# Designing an antibody Fv against ribosome-binding factor A

The target is ribosome-binding factor A from a Spirochaetales bacterium: MNEIRKLKVESLLRSRLASMILYQEIKDPRVTTFLTVNSVSVSNDLSYAKVYIGSFQKDSTLGVAVEALNHAVGFIHGFLGKNLPLRNVPRLSFLVDNSVQAAMDLNRIIDEANSH

The starting Fv, numbered sequentially along each chain: VH: QVQLTESGPGLVAPSQSLSITCTVSGFSLTDYDVHWVRQPPGKGLEWLVVINSDDGKKYNSALKSRLSISKDNSKSQVFLKMNSLQTDDTAMYYCARLRGKMYWGQGTTLTVSS VL: DIELTQSPATLSVTPGDSVSLSCRASQSITDILHWYQQKSHESPRLLIKYASTLESGIPSRFSGSGSGTDFTLSINSVETEDFGMYFCQQVLGLPLTFGGGTKLEIK

The two are predicted to dock like this:
């Protein structure tokens, strides 16, 4: 039961954050609309959430975008608090999604190894 | 006030190319994305393409080989081009801006007919 | 891509009837679904955002429900001004996708 609620909160946060980016609700030019919310991990007490960010395209500025999202976290949290059917919105921290980058790095390493 | 106005050729022969212009007012193209959406007569809406405020582009994958988009920020204009037109490209063409909700232009009709 | 399937394609009703329109998503979109009305020769007009939130200025006879994959637009006591096309839209991600529409017409 607690795990089901955690998964529902994670799914809702992921979806609303993705829509928020697409709607350009965050007024920072470093936050492009091609960013993706790949996953959300909510703590067991529902007080904290890690948000993993990627991009539709290979984007060397992804780290800068994540820093911009963390800079705007107060606005984002307030916006979600007004627009989500949650009593308490978890505190947010935005991170580059390393799983996508790790897969890309592995493919590059394999490609380089095969070029000889 | 936010306004988007589409203009295009109206009637085009098959195999020709389409060029449609979206002129915007009430906002800057350096701040907002613009989307293109079409609607064939009596049918549903189909998303075509977006151009970002910073010139990033993403196309409908089914139409990508025939579509291109560009803009002129100083003229507040977005340009949609589509090559190799066929009769099933006949539709109302809209440009739109998202911000909290979708702001639609009035649309411009394209008829592809010999 | 996220496909949206609307049903029925056409509803023929008498003013005063209450109706429900269905939209089904090919995968979960949580509540990121919007409903539009479109009258002849007009651009779409937003009715409901995030599955159930009534847009400002829209009459309260319109309501929306659903989450995940199954969504419903309800019109309580249809008025003559309500006839036209109704579309659902997802804004979870690109490509933006729309349902095929439901035509609400006078019987």
């Amino acid at each position: 039961m607690n795990e089901i609620r955690k998964l529902k909160v994670e799914s809702l946060l992921r979806s609303r954050l993705a829509s928020m980016i697409l709607y350009q609700e965050i007024k920072d030019p470093r936050v492009t609309t091609f960013l993706t919310v790949n996953s959300v991990s909510v703590s067991n007490d529902l007080s904290y959430a890690k948000v993993y960010i990627g991009s539709f395209q290979k984007d060397s500025t992804l780290g800068v975008a994540v820093e911009a999202l963390n800079h705007a976290v107060g606005f984002i949290h307030g916006f979600l608090g007004k627009n989500l059917p949650l009593r308490n919105v978890p505190r947010l921290s935005f991170l580059v999604d390393n799983s996508v980058q790790a897969a890309m790095d592995l493919n590059r390493i394999i490609d380089e190894a095969n070029s000889h | 006030q936010v306004q988007l106005t589409e203009s295009g050729p109206g009637l085009v022969a098959p195999s020709q190319s389409l060029s449609i212009t979206c002129t915007v007012s009430g906002f800057s193209l350096t701040d907002y994305d613009v989307h293109w959406v079409r609607q064939p007569p009596g049918k549903g809406l189909e998303w075509l393409v977006v151009i970002n405020s910073d010139d990033g582009k993403k196309y409908n994958s089914a139409l990508k080989s025939r579509l291109s988009i560009s803009k002129d920020n100083s003229k507040s204009q977005v340009f949609l081009k589509m090559n190799s037109l066929q009769t099933d490209d006949t539709a109302m063409y809209y440009c739109a801006r998202l911000r909290g909700k979708m702001y639609w232009g009035q649309g411009t009709t394209l008829t592809v007919s010999s | 891509d996220i496909e949206l399937t609307q049903s029925p394609a056409t509803l023929s009703v008498t003013p005063g009837d209450s109706v429900s329109l269905s939209c089904r998503a090919s995968q979960s979109i949580t509540d990121i679904l919007h409903w539009y009305q479109q009258k002849s020769h007009e651009s779409p007009r937003l009715l409901i955002k995030y599955a159930s939130t009534l847009e400002s200025g829209i009459p309260s006879r319109f309501s929306g429900s659903g989450s995940g994959t199954d969504f419903t637009l309800s019109i309580n006591s249809v008025e003559t001004e309500d006839f036209g096309m109704y579309f659902c839209q997802q804004v979870l991600g690109l490509p933006l996708t729309f349902g095929g529409g439901t035509k609400l017409e006078i019987k």

All structures and outcomes here come from computational prediction, not from measurement.

## The heavy chain and the target's loops

What does heavy K58Y, in CDR-H2, do to the starting design?

Result: Predicted affinity increases, and this candidate becomes the current lead. The lysine lies against target Phe34 and Phe56, while the tyrosine rests on Phe34. An aromatic ring probably suits this nonpolar patch better than a charged side chain does.

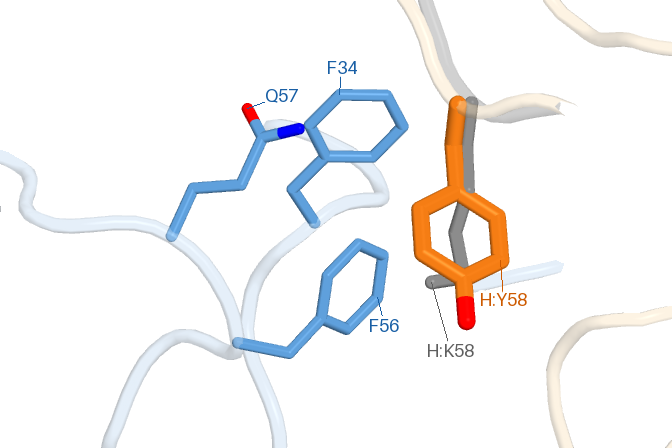
Heavy K58Y beside target Phe34, Phe56 and Gln57, with the old side chain gray, the new one orange and target residues blue. In every panel, a dashed line is a polar contact in that particular model; the discussion ignores those that don't recur across predictions.

How does heavy R99G with light L96F, one swap in each CDR3, compare?

Result: The pair ranks lower. Glycine gives up the arginine's hydrogen bond to the target Gln24 backbone and its contact with Lys27, and heavy Gly100 loses a backbone bond to target Glu25. Light Phe96 reaches target Tyr23 as well as Leu22, apparently without making up for those losses.

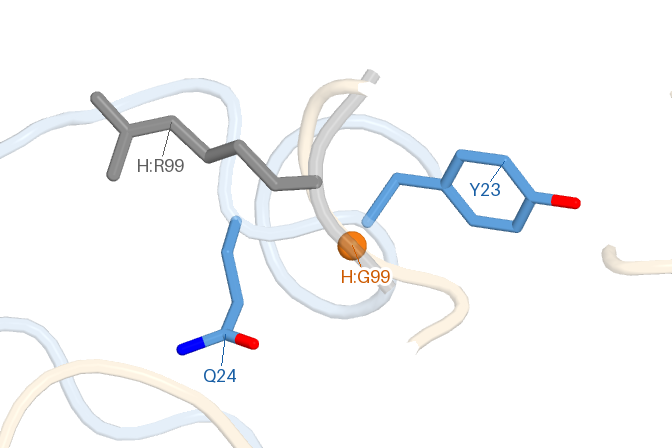
Heavy R99G near target Tyr23 and Gln24, with the old binder laid onto the new pose.

What follows from heavy D31T in CDR-H1?

Result: Predicted binding is essentially unchanged, and the swap is not kept. Both residues bond to target Gln24 through their backbone, which may explain why the side chain matters little.

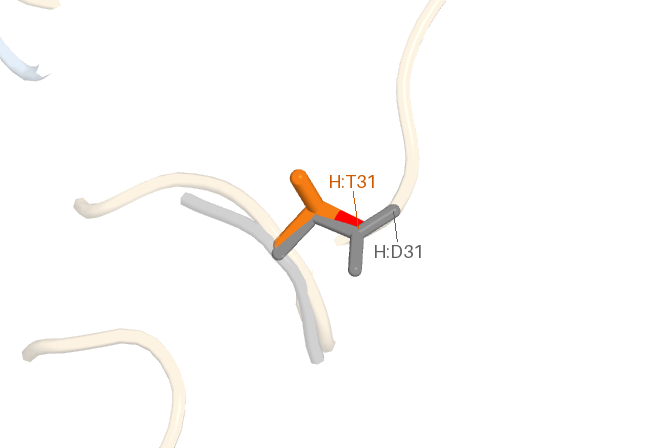
Heavy D31T, with no target residue near enough to be drawn.

## The target's helix and the loop beside it

Where does light T30N/G93Q, in CDR-L1 and CDR-L3, place the design?

Result: It comes out ahead in the prediction and becomes the current lead. Light Asn30 keeps the threonine's hydrogen bond to target Ser15 and adds bonds to the side chain and backbone of Ser11. Light residue 93 only grazes target Leu22 either way. The added polar contacts may help, but this candidate cannot separate the swaps.

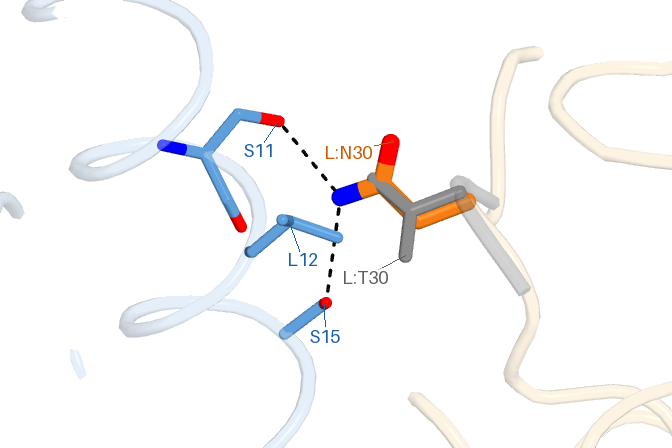
Light T30N beside target Ser11, Leu12 and Ser15.

What happens with heavy Y58V/L98W, in CDR-H2 and CDR-H3?

Result: This candidate is predicted to bind much more weakly. Heavy Tyr58 touches both target Phe34 and Phe56 in the current lead, but valine reaches only Phe34. Tryptophan meets target Tyr23 as leucine does, while the backbone bonds from heavy Gly100 to target Tyr23 and heavy Asp31 to target Gln24 disappear. Lost coverage, added bulk or both could be responsible.

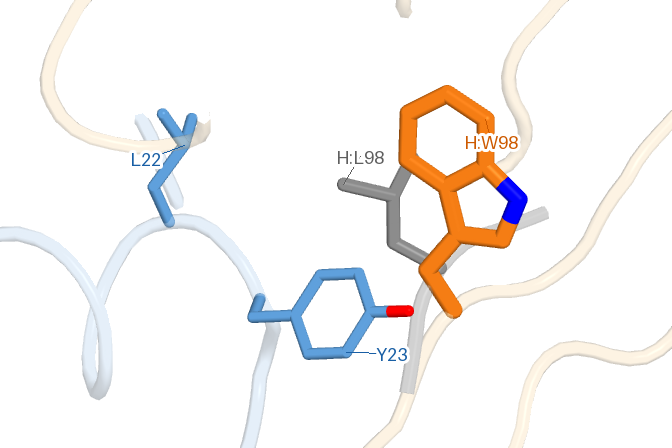
Heavy L98W beside target Leu22 and Tyr23.

How does light D31L/Y50F/L94Y, spanning all three light CDRs, fare?

Result: Predicted affinity decreases sharply. Leucine removes the salt bridge from light Asp31 to target Arg16, and neighboring light Asn30 loses bonds to the helix. Light Phe50 gains contact with target Tyr23, and light Tyr94 with target Phe56. The lost polar contacts are a plausible cost, though the new rings may share the blame.

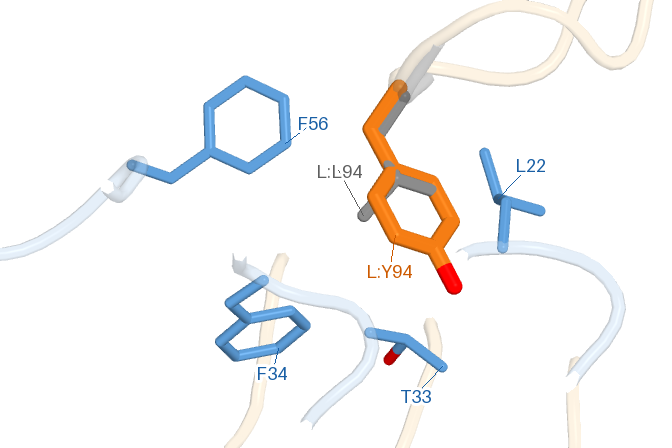
Light L94Y among target Leu22, Thr33, Phe34 and Phe56.

What is the effect of heavy L98T/R99D in CDR-H3 with light I32A in CDR-L1?

Result: The combination is predicted to boost binding, and all three swaps enter the current lead. Heavy Asp99 forms a salt bridge with target Lys27, where arginine puts like charges together. Heavy Thr98 stays against target Tyr23 and adds a hydrogen bond to Gln24. Light Ala32 sheds most of the isoleucine's contact with target Ser15, Arg16 and Ser19, while light Tyr50 settles against that Ser19. Charge matching is an appealing explanation, although no swap is tested alone.

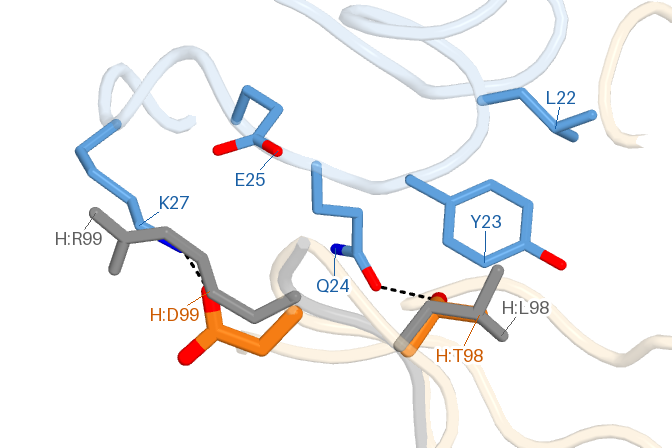
Heavy L98T/R99D beside target Tyr23, Gln24, Glu25 and Lys27.

## Around target Thr33 and Phe34

How does the design respond to heavy D33H/K101L with light L92Y?

Result: It ranks far lower. In CDR-H1, histidine keeps the backbone bond to target Gln24 but loses the aspartate's hydrogen bond to Thr33. Heavy residue 101 remains at the fringe of target Tyr23. Light Tyr92 keeps the leucine's contact with target Ser15 and adds a bond to Arg14. These modest changes do not explain so large a drop.

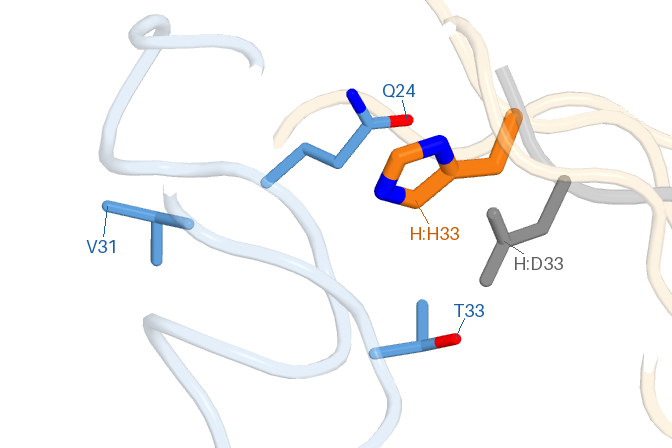
Heavy D33H near target Gln24, Val31 and Thr33.

What comes of heavy D33G with light N30Y/Y50W?

Result: The candidate falls far behind in the prediction. In the current lead, heavy Asp33 engages target Gln24 and Thr33, while light Asn30 and Tyr50 line the helix. The variant cannot be placed reliably on the target, so its contacts are unknown.

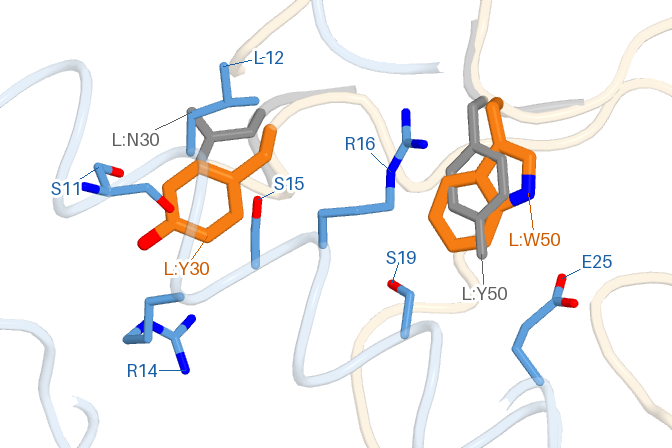
Light N30Y/Y50W laid onto the earlier design's pose, near target Ser11, Ser15, Arg16 and Ser19.

Where does heavy D54G/K101I, in CDR-H2 and CDR-H3, rank?

Result: It is about level with the current lead, which stays. Glycine drops the aspartate's faint contact with target Thr32, and isoleucine, like lysine, only brushes target Tyr23. Both positions appear peripheral.

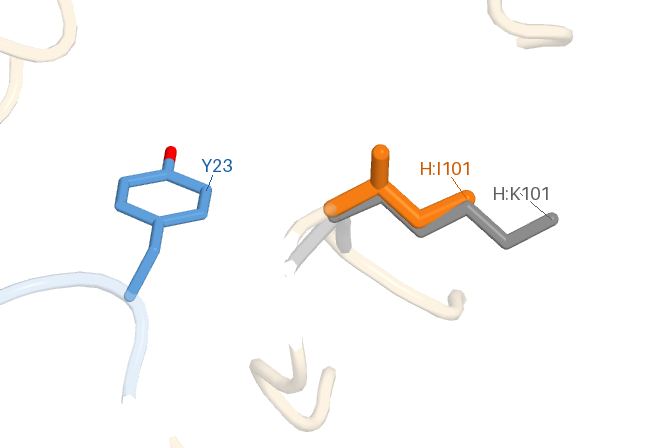
Heavy K101I near target Tyr23.

What does light L94Y do by itself?

Result: It is predicted to diminish binding greatly. Tyrosine touches target Leu22, Phe34 and Phe56 just as leucine does, and light Asn30 loses its bond to target Ser15. The contacts hardly account for the size of the effect, but the larger, more polar ring may fit poorly. This swap could also have contributed to the earlier light D31L/Y50F/L94Y outcome.

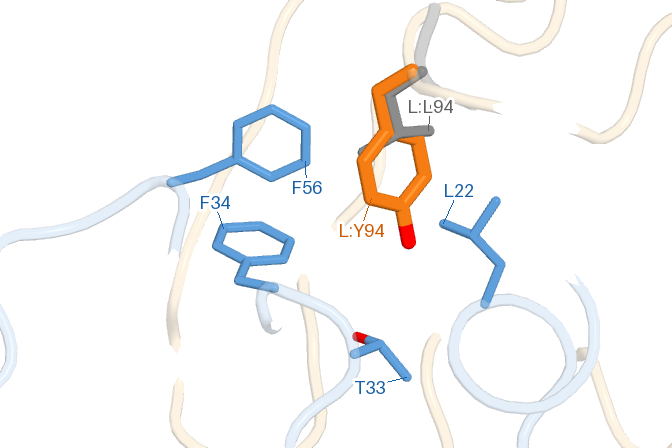
Light L94Y beside target Leu22, Thr33, Phe34 and Phe56.

How does heavy D33V compare with the current lead?

Result: Predicted affinity holds about steady, and aspartate stays. Valine preserves the backbone bond to target Gln24 and the packing against Gln24 and Thr33. Its missing hydrogen bond to target Thr33 may be offset by new ones from heavy Asn52. A charge therefore seems unnecessary here.

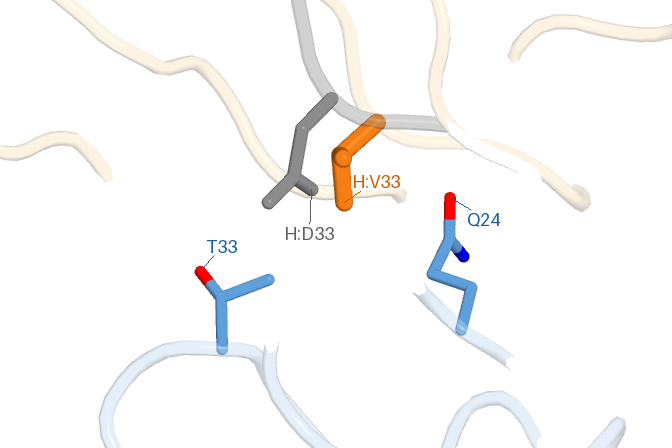
Heavy D33V beside target Gln24 and Thr33.

## The helix from Ser11 to Tyr23 and its neighbors

What happens when light N30T restores the starting residue?

Result: The ranking barely moves, and asparagine is retained. Threonine still bonds to target Ser11 and lies against Leu12 and Ser15, though the bond to Ser15 goes. Either small polar residue seems to serve, which cautions against crediting asparagine alone for the light T30N/G93Q gain.

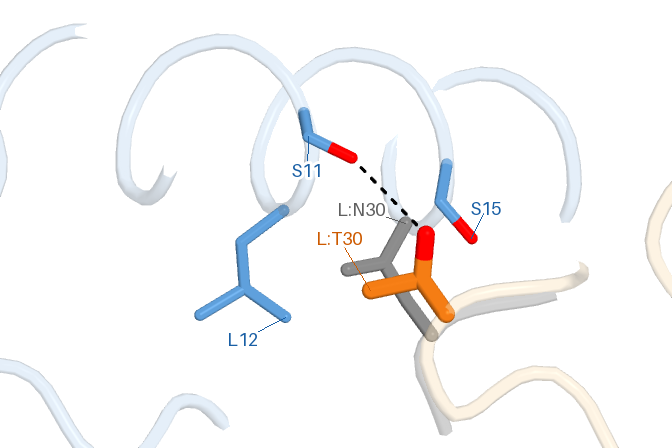
Light N30T near target Ser11, Leu12 and Ser15.

What is the effect of heavy M102A in CDR-H3?

Result: Predicted affinity decreases steeply. Methionine rests against target Tyr23, whereas alanine makes no consistent target contact, and heavy Thr98 loses its bond to target Gln24. New contacts from light His34 to target Tyr23 and light Tyr50 to target Glu25 do not compensate. The long nonpolar side chain probably both covers the target's ring and supports CDR-H3.

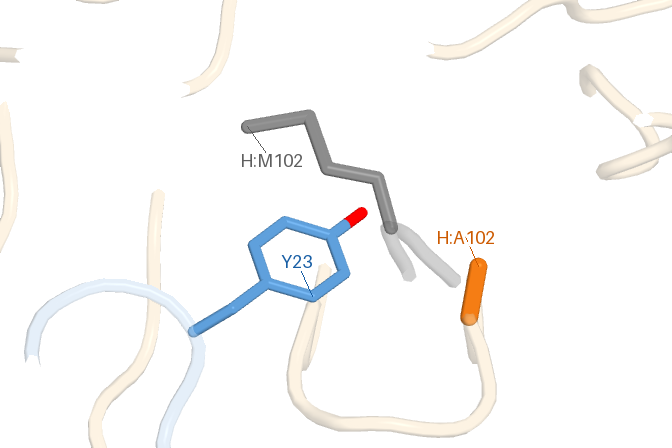
Heavy M102A beside target Tyr23.

How does heavy D99K with light Y50T/L94F fare?

Result: It ranks far lower, and no dependable binding arrangement emerges. The swaps replace the acidic partner of target Lys27, the ring against target Arg16 and Ser19, and the leucine on the Phe34 patch. Charge repulsion is plausible, but any of these changes could contribute.

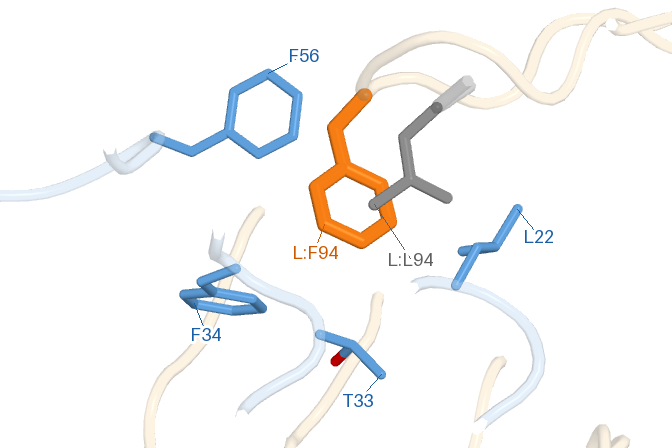
Light L94F with target Leu22, Thr33, Phe34 and Phe56.

What follows from heavy Y58F with light N30T/Y50K?

Result: This candidate is predicted to bind more weakly. Heavy Phe58 keeps the tyrosine's contacts with target Phe34 and Phe56, while light Thr30 here lacks the bonds to target Ser11 and Ser15. Light Lys50 gains a salt bridge to target Glu25, but leaves Ser19 and brings a positive charge beside Arg16. That repulsion and the lost bonds may outweigh the new bridge.

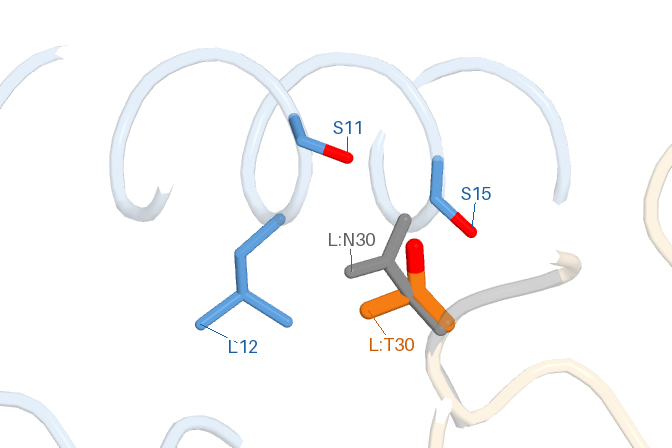
Light N30T alongside target Ser11, Leu12 and Ser15.

## The whole interface

The best design carries heavy K58Y/L98T/R99D and light T30N/I32A/G93Q. It has a confidently modelled interface and is predicted to bind far more tightly than the start: VH: QVQLTESGPGLVAPSQSLSITCTVSGFSLTDYDVHWVRQPPGKGLEWLVVINSDDGKYYNSALKSRLSISKDNSKSQVFLKMNSLQTDDTAMYYCARTDGKMYWGQGTTLTVSS VL: DIELTQSPATLSVTPGDSVSLSCRASQSINDALHWYQQKSHESPRLLIKYASTLESGIPSRFSGSGSGTDFTLSINSVETEDFGMYFCQQVLQLPLTFGGGTKLEIK

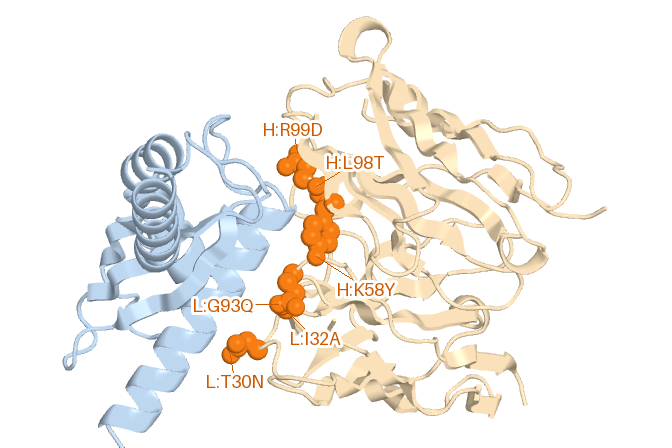
The final complex, with the target pale blue, the binder pale orange and side chains that differ from the start as orange spheres.

The predictions favor nonpolar coverage of two target regions. The Leu22, Phe34 and Phe56 patch suits an aromatic residue at heavy 58 and leucine at light 94, while target Tyr23 suits the long side chain of heavy Met102. Single swaps support each of these choices.

Around this core, the favored design pairs heavy Asp99 with target Lys27 and light Asp31 with target Arg16. It also offers the small polar heavy Thr98 to target Gln24 and lays light Tyr50 along the helix, though the evidence for these choices comes from combined swaps. Light 30 accepts asparagine or threonine, heavy 33 accepts aspartate or valine, and heavy 31, 54 and 101 show some latitude.

The predictions argue most directly against tyrosine at light 94 and alanine at heavy 102. More tentatively, they discourage extra bulk at heavy 98 and positive charges facing target Arg16 or Lys27.